Biochemist: One arginine stands out at this site: it sits in a target loop and forms a salt bridge with a glutamate on the binder's second helix. The target is Fic (filamentation induced by cAMP protein) from Pseudomonas, and the binder is a 72-residue minibinder. Here are the two sequences.
Target: MGLVQVLNPTAVFCNDRERYYTMLSVADTGTTEGLEAWCIYVLKGVKDEIAKVDRLTDYAYLKHSILTPAVTFARQREWITKTEEAVLNKSITDRIVKSADLASVLPDLSGSQRTYLIKKLVSQGMLLPINEGARQYTIGFSNNYLMRGVIKGLREQGFIPQPLENP
Starting binder: DEDDSFDIAEEFFRIAIRAILELLQEIAIKLMGAKNKKERKKYEKLLWYAVIFLIVYLIRFHIFREREEEED

A model of the two together, with the target as the first chain:
Amino acid sequence: MGLVQVLNPTAVFCNDRERYYTMLSVADTGTTEGLEAWCIYVLKGVKDEIAKVDRLTDYAYLKHSILTPAVTFARQREWITKTEEAVLNKSITDRIVKSADLASVLPDLSGSQRTYLIKKLVSQGMLLPINEGARQYTIGFSNNYLMRGVIKGLREQGFIPQPLENP
Amino acid sequence: DEDDSFDIAEEFFRIAIRAILELLQEIAIKLMGAKNKKERKKYEKLLWYAVIFLIVYLIRFHIFREREEEED
């Protein structure tokens, strides 16, 4: 009971309502075979939901499937520059960056130019200080352009369901 | 002791992630069922903030995990 409450299989079932109703009708037959098919279907749905949470706790997956594609999405639409993309990708790779860390991806910028770029990205919500006033930053997604890519990626990975219309 | 505390904290993060995903699901369903522009904009805004919360939470979780590994 607690596992069912914490895990919400509705997300999986909302993505394929026709299959859900088909499997529910099989269970309604009351046969052992029908009840077993229903139980297997429900348990697979729960297993798939647990796997979604586990994938998000894997940073390589989060980075590769959600974060980096969101930056690429914004770059492809020219909403961010190539320089900005390089900074954001470095921030994703290293998780926490400071100005000196960015020198490797900004070889043509002086230290003051890097500081200005960081301030611009923070004002746009693309970088966030780890603490108020800190000079260490992490990637931020409160920016409209990056968030569109995140939502797209989450939907493609199945984290945001898209229920079909009832006939 | 210290391993037990880390495991409990990580399990708490997993539960929180699951709860946030359930919230996203509820908002998405309500957005798809929105009856007018006012209701649609309300749920779009809620979806937007829920996604921000999820991503910030995930990033902080992974920063926390990385720091615990360094303090070995």

Structural biologist: That arginine is target R95, and its partner is binder E66. Binder H62 also reaches R95, through a backbone hydrogen bond. Elsewhere the site is mostly greasy: helix 1 of the binder lies near target V53, L56 and P161, and helix 2 near F141, M147 and V150. Everything we say about binding, structures and outcomes alike, is computed, not measured.

Biochemist: The first round is Q25R/H62Q. Q25, on helix 1, packs against target A11 and P161. H62, on helix 2, uses its side chain to hydrogen-bond the backbone of L56, and it packs on T57 and Y59. What happens?

Structural biologist: The double mutant is a far poorer predicted binder, so the parent sequence stays as it was. The model can't place either new side chain with confidence, leaving no contacts to interpret. Arginine's extra bulk at 25 may be a problem, but the pair doesn't separate the two mutations.

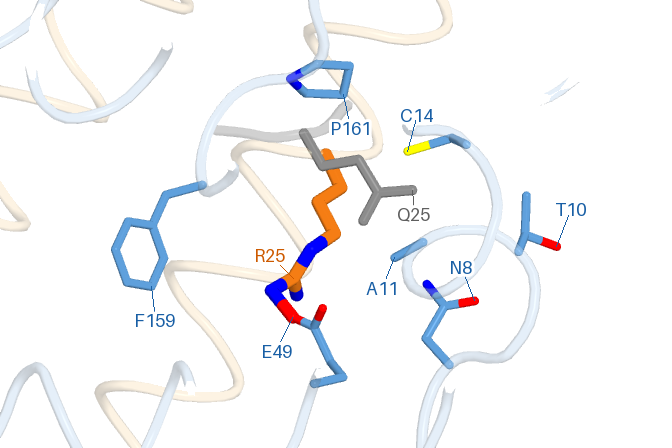
Q25R, with the old side chain in gray, the new one in orange and target residues including A11, E49 and P161 in blue. Each close-up shows one of several predicted models, with close polar atoms joined by dashes; only those that persist from model to model count as bonds in the text.

Biochemist: Next is R18H/H62D. R18 packs on target V53, and H62 has the contacts just described.

Structural biologist: This round is computed to be neutral, and the parent sequence is kept. H18 turns to the target's V6, L7 and N8, hydrogen-bonding their backbone, while D62 forms a salt bridge with R95 and still packs on Y59. D62 loses the hydrogen bond to L56, so gains and losses probably offset each other.

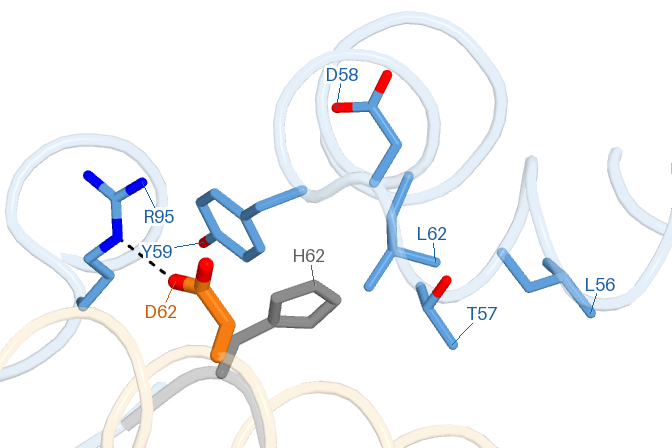
H62D beside target L56, Y59 and R95.

Biochemist: Now a single mutation on helix 2, I59M. Binder I59 packs on target T138 and F141.

Structural biologist: It is a better predicted binder, and I59M enters the parent sequence. M59 now packs on target Y59 and I139. Methionine's longer, flexible side chain probably suits this greasy patch.

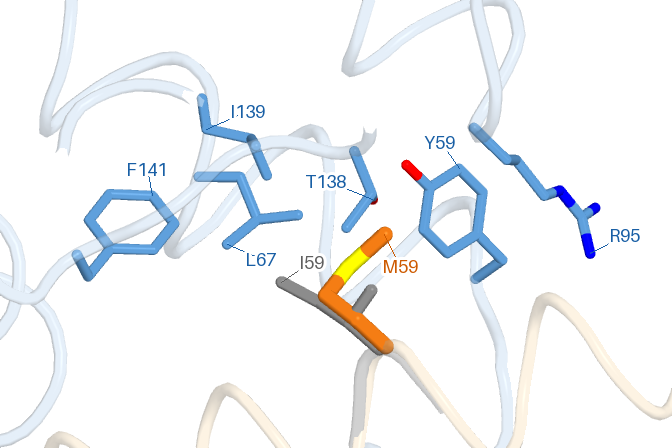
I59M beside target Y59, I139 and F141.

Biochemist: Back to helix 1 for L21F. L21 packs on target L56 and F159.

Structural biologist: L21F is computed to be strongly unfavorable, and it is dropped. The complex no longer has a trustworthy pose. The likeliest reason is size: a phenylalanine ring is bulkier than leucine, and there may be no room for it here.

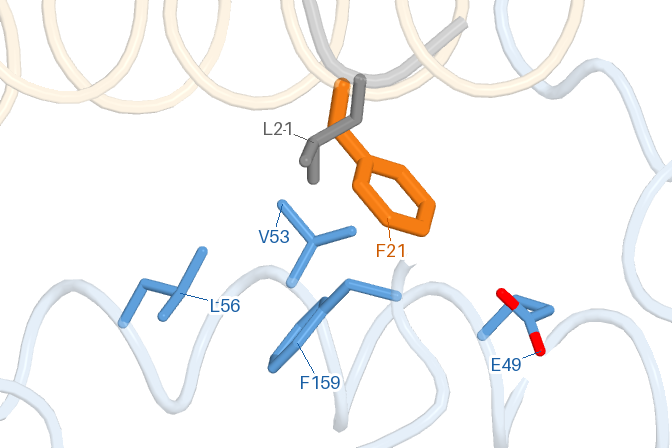
L21F beside target V53, L56 and F159.

Biochemist: One turn earlier on the same helix is I17F. I17 makes only slight contact with target V53, L56 and T57.

Structural biologist: The prediction hardly moves, so I17 remains in the parent sequence. F17 does pack on V53 and T57, but that extra contact brings no computed benefit, and the contacts don't say why.

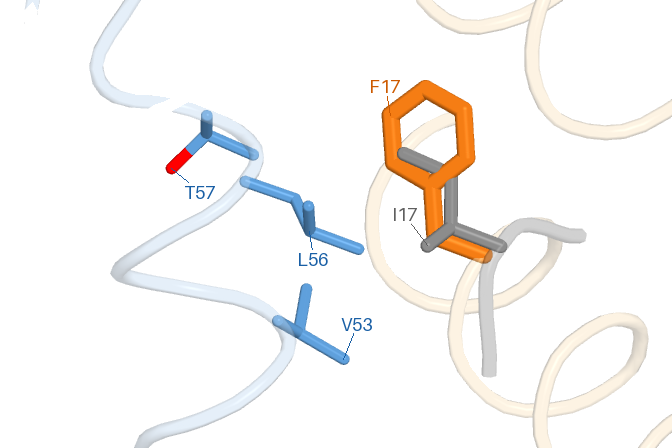
I17F beside target V53, L56 and T57.

Biochemist: Then three mutations together, R18G/W48I/H62Q. R18 packs on V53. W48, at the start of helix 2, packs on N144, M147 and I151. H62 holds the L56 backbone and R95 as before.

Structural biologist: The triple mutant is a poorer predicted binder and isn't carried forward. G18 and I48 keep only faint contact with the target, while the Q62 side chain hydrogen-bonds the backbone of T57. Lost side-chain bulk at 18 and 48 is a plausible cause, though the round can't divide the blame.

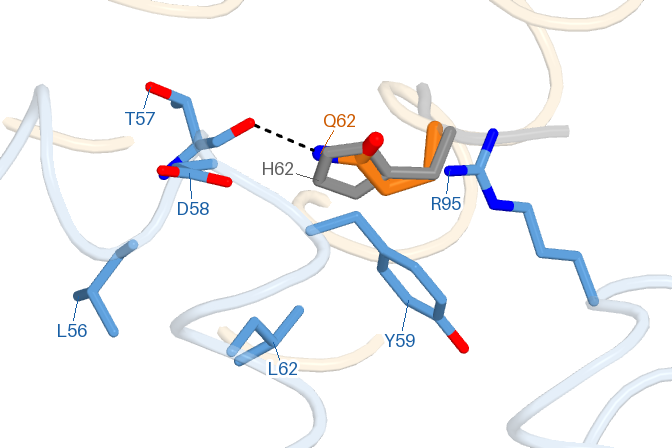
H62Q beside target T57, Y59 and R95.

Biochemist: The next round is L21F/L54M. L21 sits on L56 and F159, and L54, on helix 2, packs on target L154.

Structural biologist: It is a far poorer predicted binder, and the parent sequence is unchanged. Again no reliable pose emerges. L21F gave the same result alone, so its bulk probably suffices to explain this one, and L54M can't be judged.

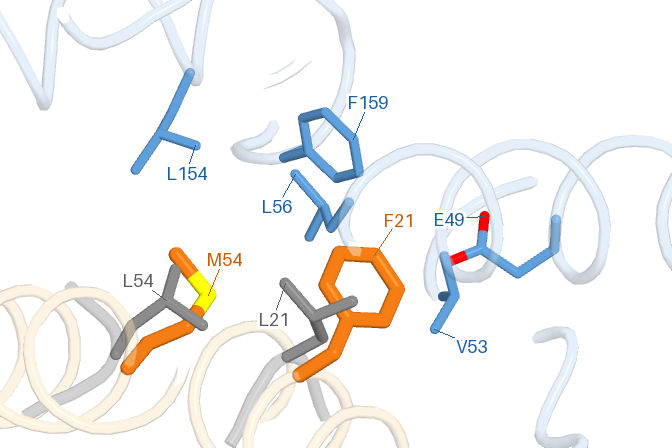
L21F/L54M beside target L56, L154 and F159.

Biochemist: I55M is next. I55 packs on target F141 and V150, near the middle of helix 2.

Structural biologist: I55M is computed to be favorable and joins the parent sequence. M55 touches the same two residues, while binder I52 and M59 now also pack on F141. A longer, more flexible side chain may fill this greasy pocket better, though the contact changes are modest.

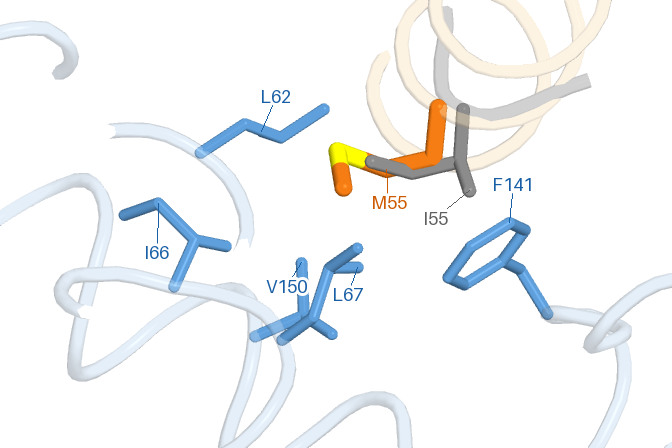
I55M beside target I66, F141 and V150.

Biochemist: Position 21 returns with L21I, which starts from the same packing on L56 and F159.

Structural biologist: The outcome is level with the parent sequence, which keeps its leucine. I21 packs on V53 as well as L56 and F159. Isoleucine is about leucine's size, which probably explains why it is tolerated.

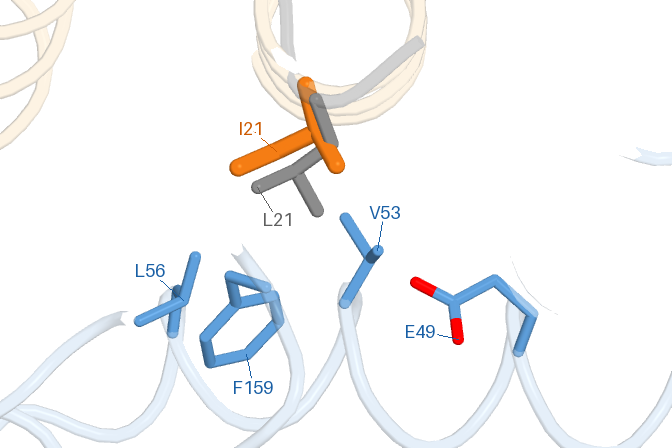
L21I beside target V53, L56 and F159.

Biochemist: Now E22D/R67Q. E22 packs on target A11, and R67, late in helix 2, lightly brushes I96 and I130.

Structural biologist: There is no real change in predicted binding, and neither mutation is kept. D22 only grazes N8, and Q67 only grazes I96. Both positions made little contact to begin with, so there was probably little to lose.

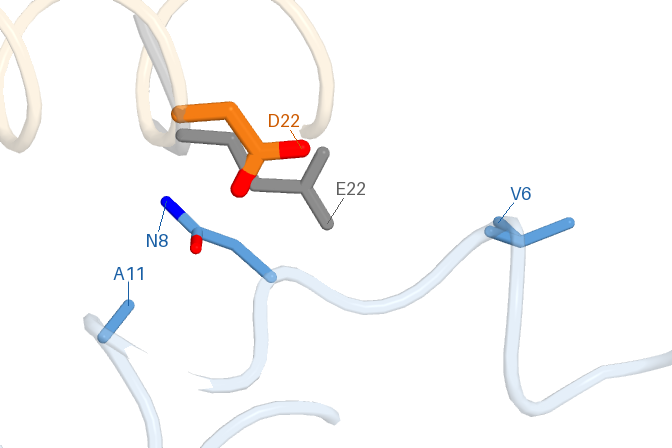
E22D beside target V6, N8 and A11.

Biochemist: I29V is on helix 1, where I29 packs on target C14 and R17.

Structural biologist: This one is also computed to be neutral, so I29 stays. V29, a smaller side chain, has no lasting contact with the target. Elsewhere, R14 gains a hydrogen bond to T57, which may help to balance the loss.

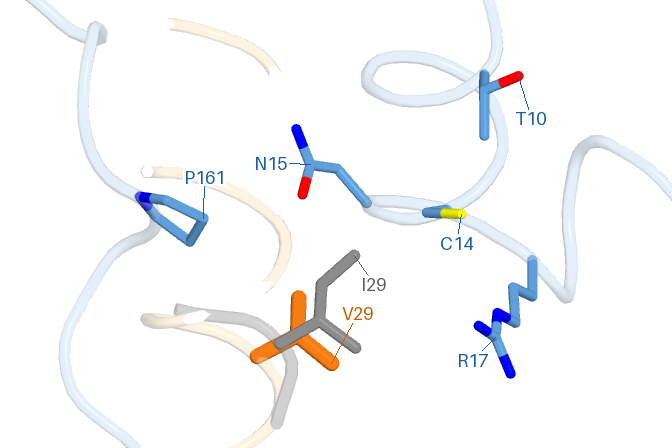
I29V beside target C14, R17 and P161.

Biochemist: V56N/I63V changes two helix 2 positions. V56 packs on target L128, and I63 packs on I96 and T138.

Structural biologist: The pair is a better predicted binder, and both mutations enter the parent sequence. The N56 side chain hydrogen-bonds the backbone of F141 and packs on that residue; V63 keeps the contacts of I63. A polar side chain facing loop backbone is a sensible source of the gain, but neither mutation was tested alone.

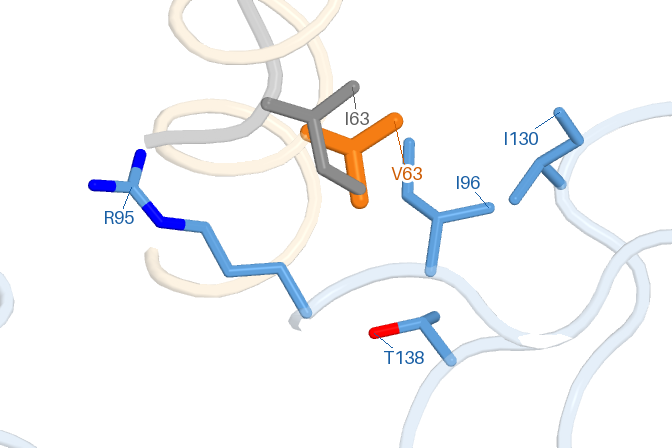
I63V beside target I96, I130 and T138.

Biochemist: H62Q now comes by itself. H62 still bonds the L56 backbone, packs on T57 and Y59, and reaches R95 through its own backbone.

Structural biologist: Alone, it leaves the prediction about where it was, and H62 is retained. Q62 hydrogen-bonds the backbone of T57 and packs on Y59, but the bond to R95 is gone. Glutamine is also polar, which probably lets it stand in for histidine.

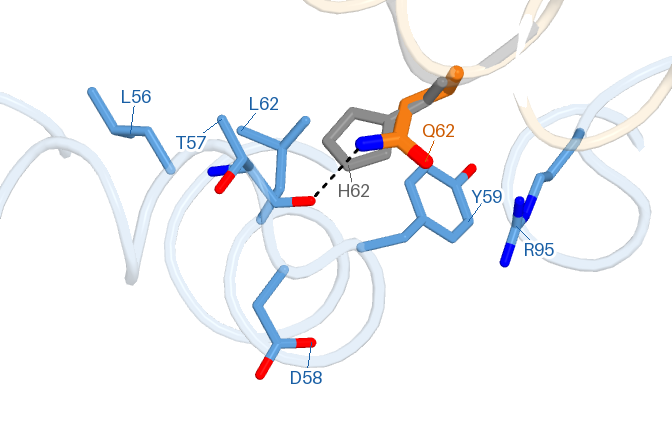
H62Q beside target L56, T57 and R95.

Biochemist: The following round is M59Y/H62N/V63A. M59 packs on target L67 and I139, H62 is as just described, and V63 packs on I96 and T138.

Structural biologist: The triple mutant is computed to be unfavorable and is set aside. Binder Y59 hydrogen-bonds target Y59 and packs on I139 and F141, yet N62 keeps only the packing on Y59, and A63 has no steady contact. Alanine is probably too short to reach the target, but the three effects can't be separated.

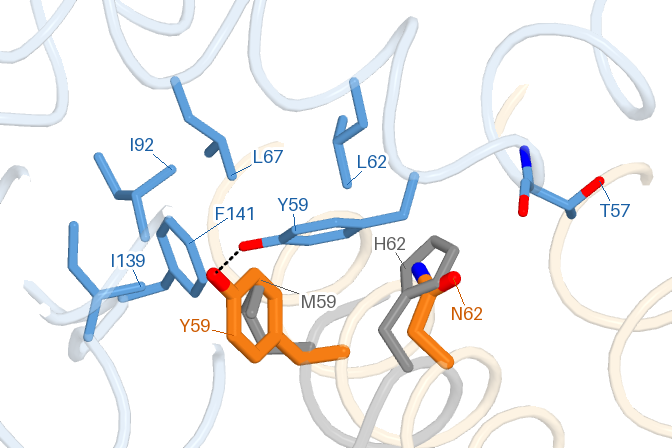
M59Y/H62N beside target Y59, I139 and F141.

Biochemist: Q25E/I52G/E66K touches both helices. Q25 packs on A11 and P161, binder I52 packs on S142 and M147, and E66 has its salt bridge with R95.

Structural biologist: It is a better predicted binder, and all three mutations are carried forward. E25 forms a salt bridge with target K52, despite lying near the like-charged E49. G52 scarcely meets the target. K66 still packs on R95 and I96, while binder E69 takes over the salt bridge to R95. Those rearranged charges may account for the gain, though no single mutation can claim it.

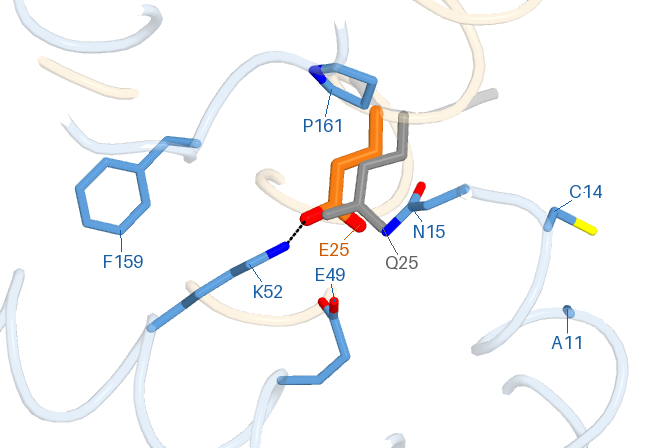
Q25E beside target E49, K52 and P161.

Biochemist: R14K/M55D is next. R14 packs on V53, forms a salt bridge with D54 and hydrogen-bonds T57. M55 packs on I66, F141 and V150.

Structural biologist: This is a poorer predicted binder, so the parent sequence stands. K14 keeps only V53. The D55 side chain hydrogen-bonds the backbone of F141 and S142 but gives up I66 and V150. A charge in a greasy pocket is a likely cost, with the loss at 14 perhaps adding to it.

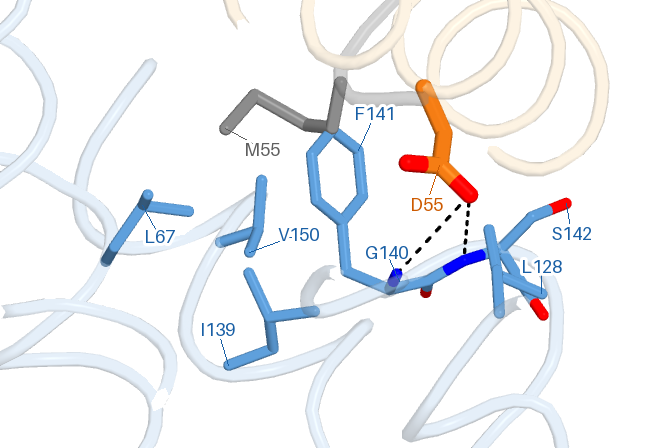
M55D beside target F141, S142 and V150.

Biochemist: That is the last round. Which sequence comes out best?

Structural biologist: The parent sequence from the Q25E/I52G/E66K round, which also carries I55M, V56N, I59M and I63V. It is a much better predicted binder than the starting design.
Final binder: DEDDSFDIAEEFFRIAIRAILELLEEIAIKLMGAKNKKERKKYEKLLWYAVGFLMNYLMRFHVFRKREEEED

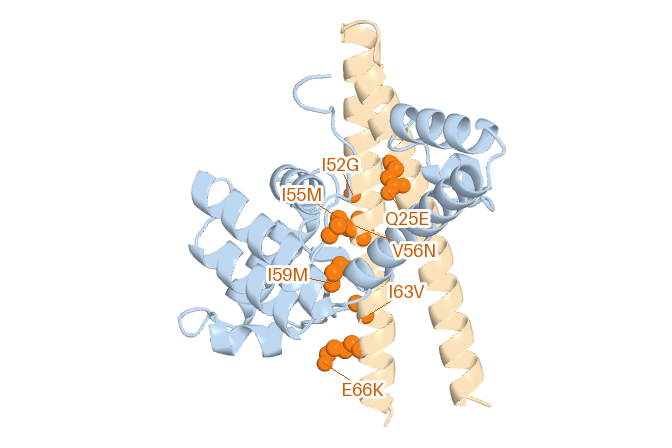
The whole final complex, with the target in pale blue, the binder in pale orange and the side chains that differ from the start as orange spheres.

Biochemist: So what does this target want from a binder?

Structural biologist: The predictions favor a greasy core with polar contacts around it. At 21, leucine or isoleucine fits beside L56 and F159, and phenylalanine is to be avoided. At 55 and 59, methionine is favored over isoleucine; aspartate at 55 and tyrosine at 59 appear only in losing combinations. W48 and V51 add packing around M147 and I151, and replacing W48 with isoleucine belongs to a losing trio.

Biochemist: And the polar positions?

Structural biologist: R14 suits D54 and T57, and N56 suits the loop at F141 and S142. R95 wants an acidic partner, which E69 supplies in the final model. Position 62 accepts glutamine in place of histidine. At 25, glutamate appears in a favorable trio and arginine in a failed pair, so glutamate is the safer choice, not a proven one. Positions 17 and 29 tolerate the changes tried, so they matter less than the core.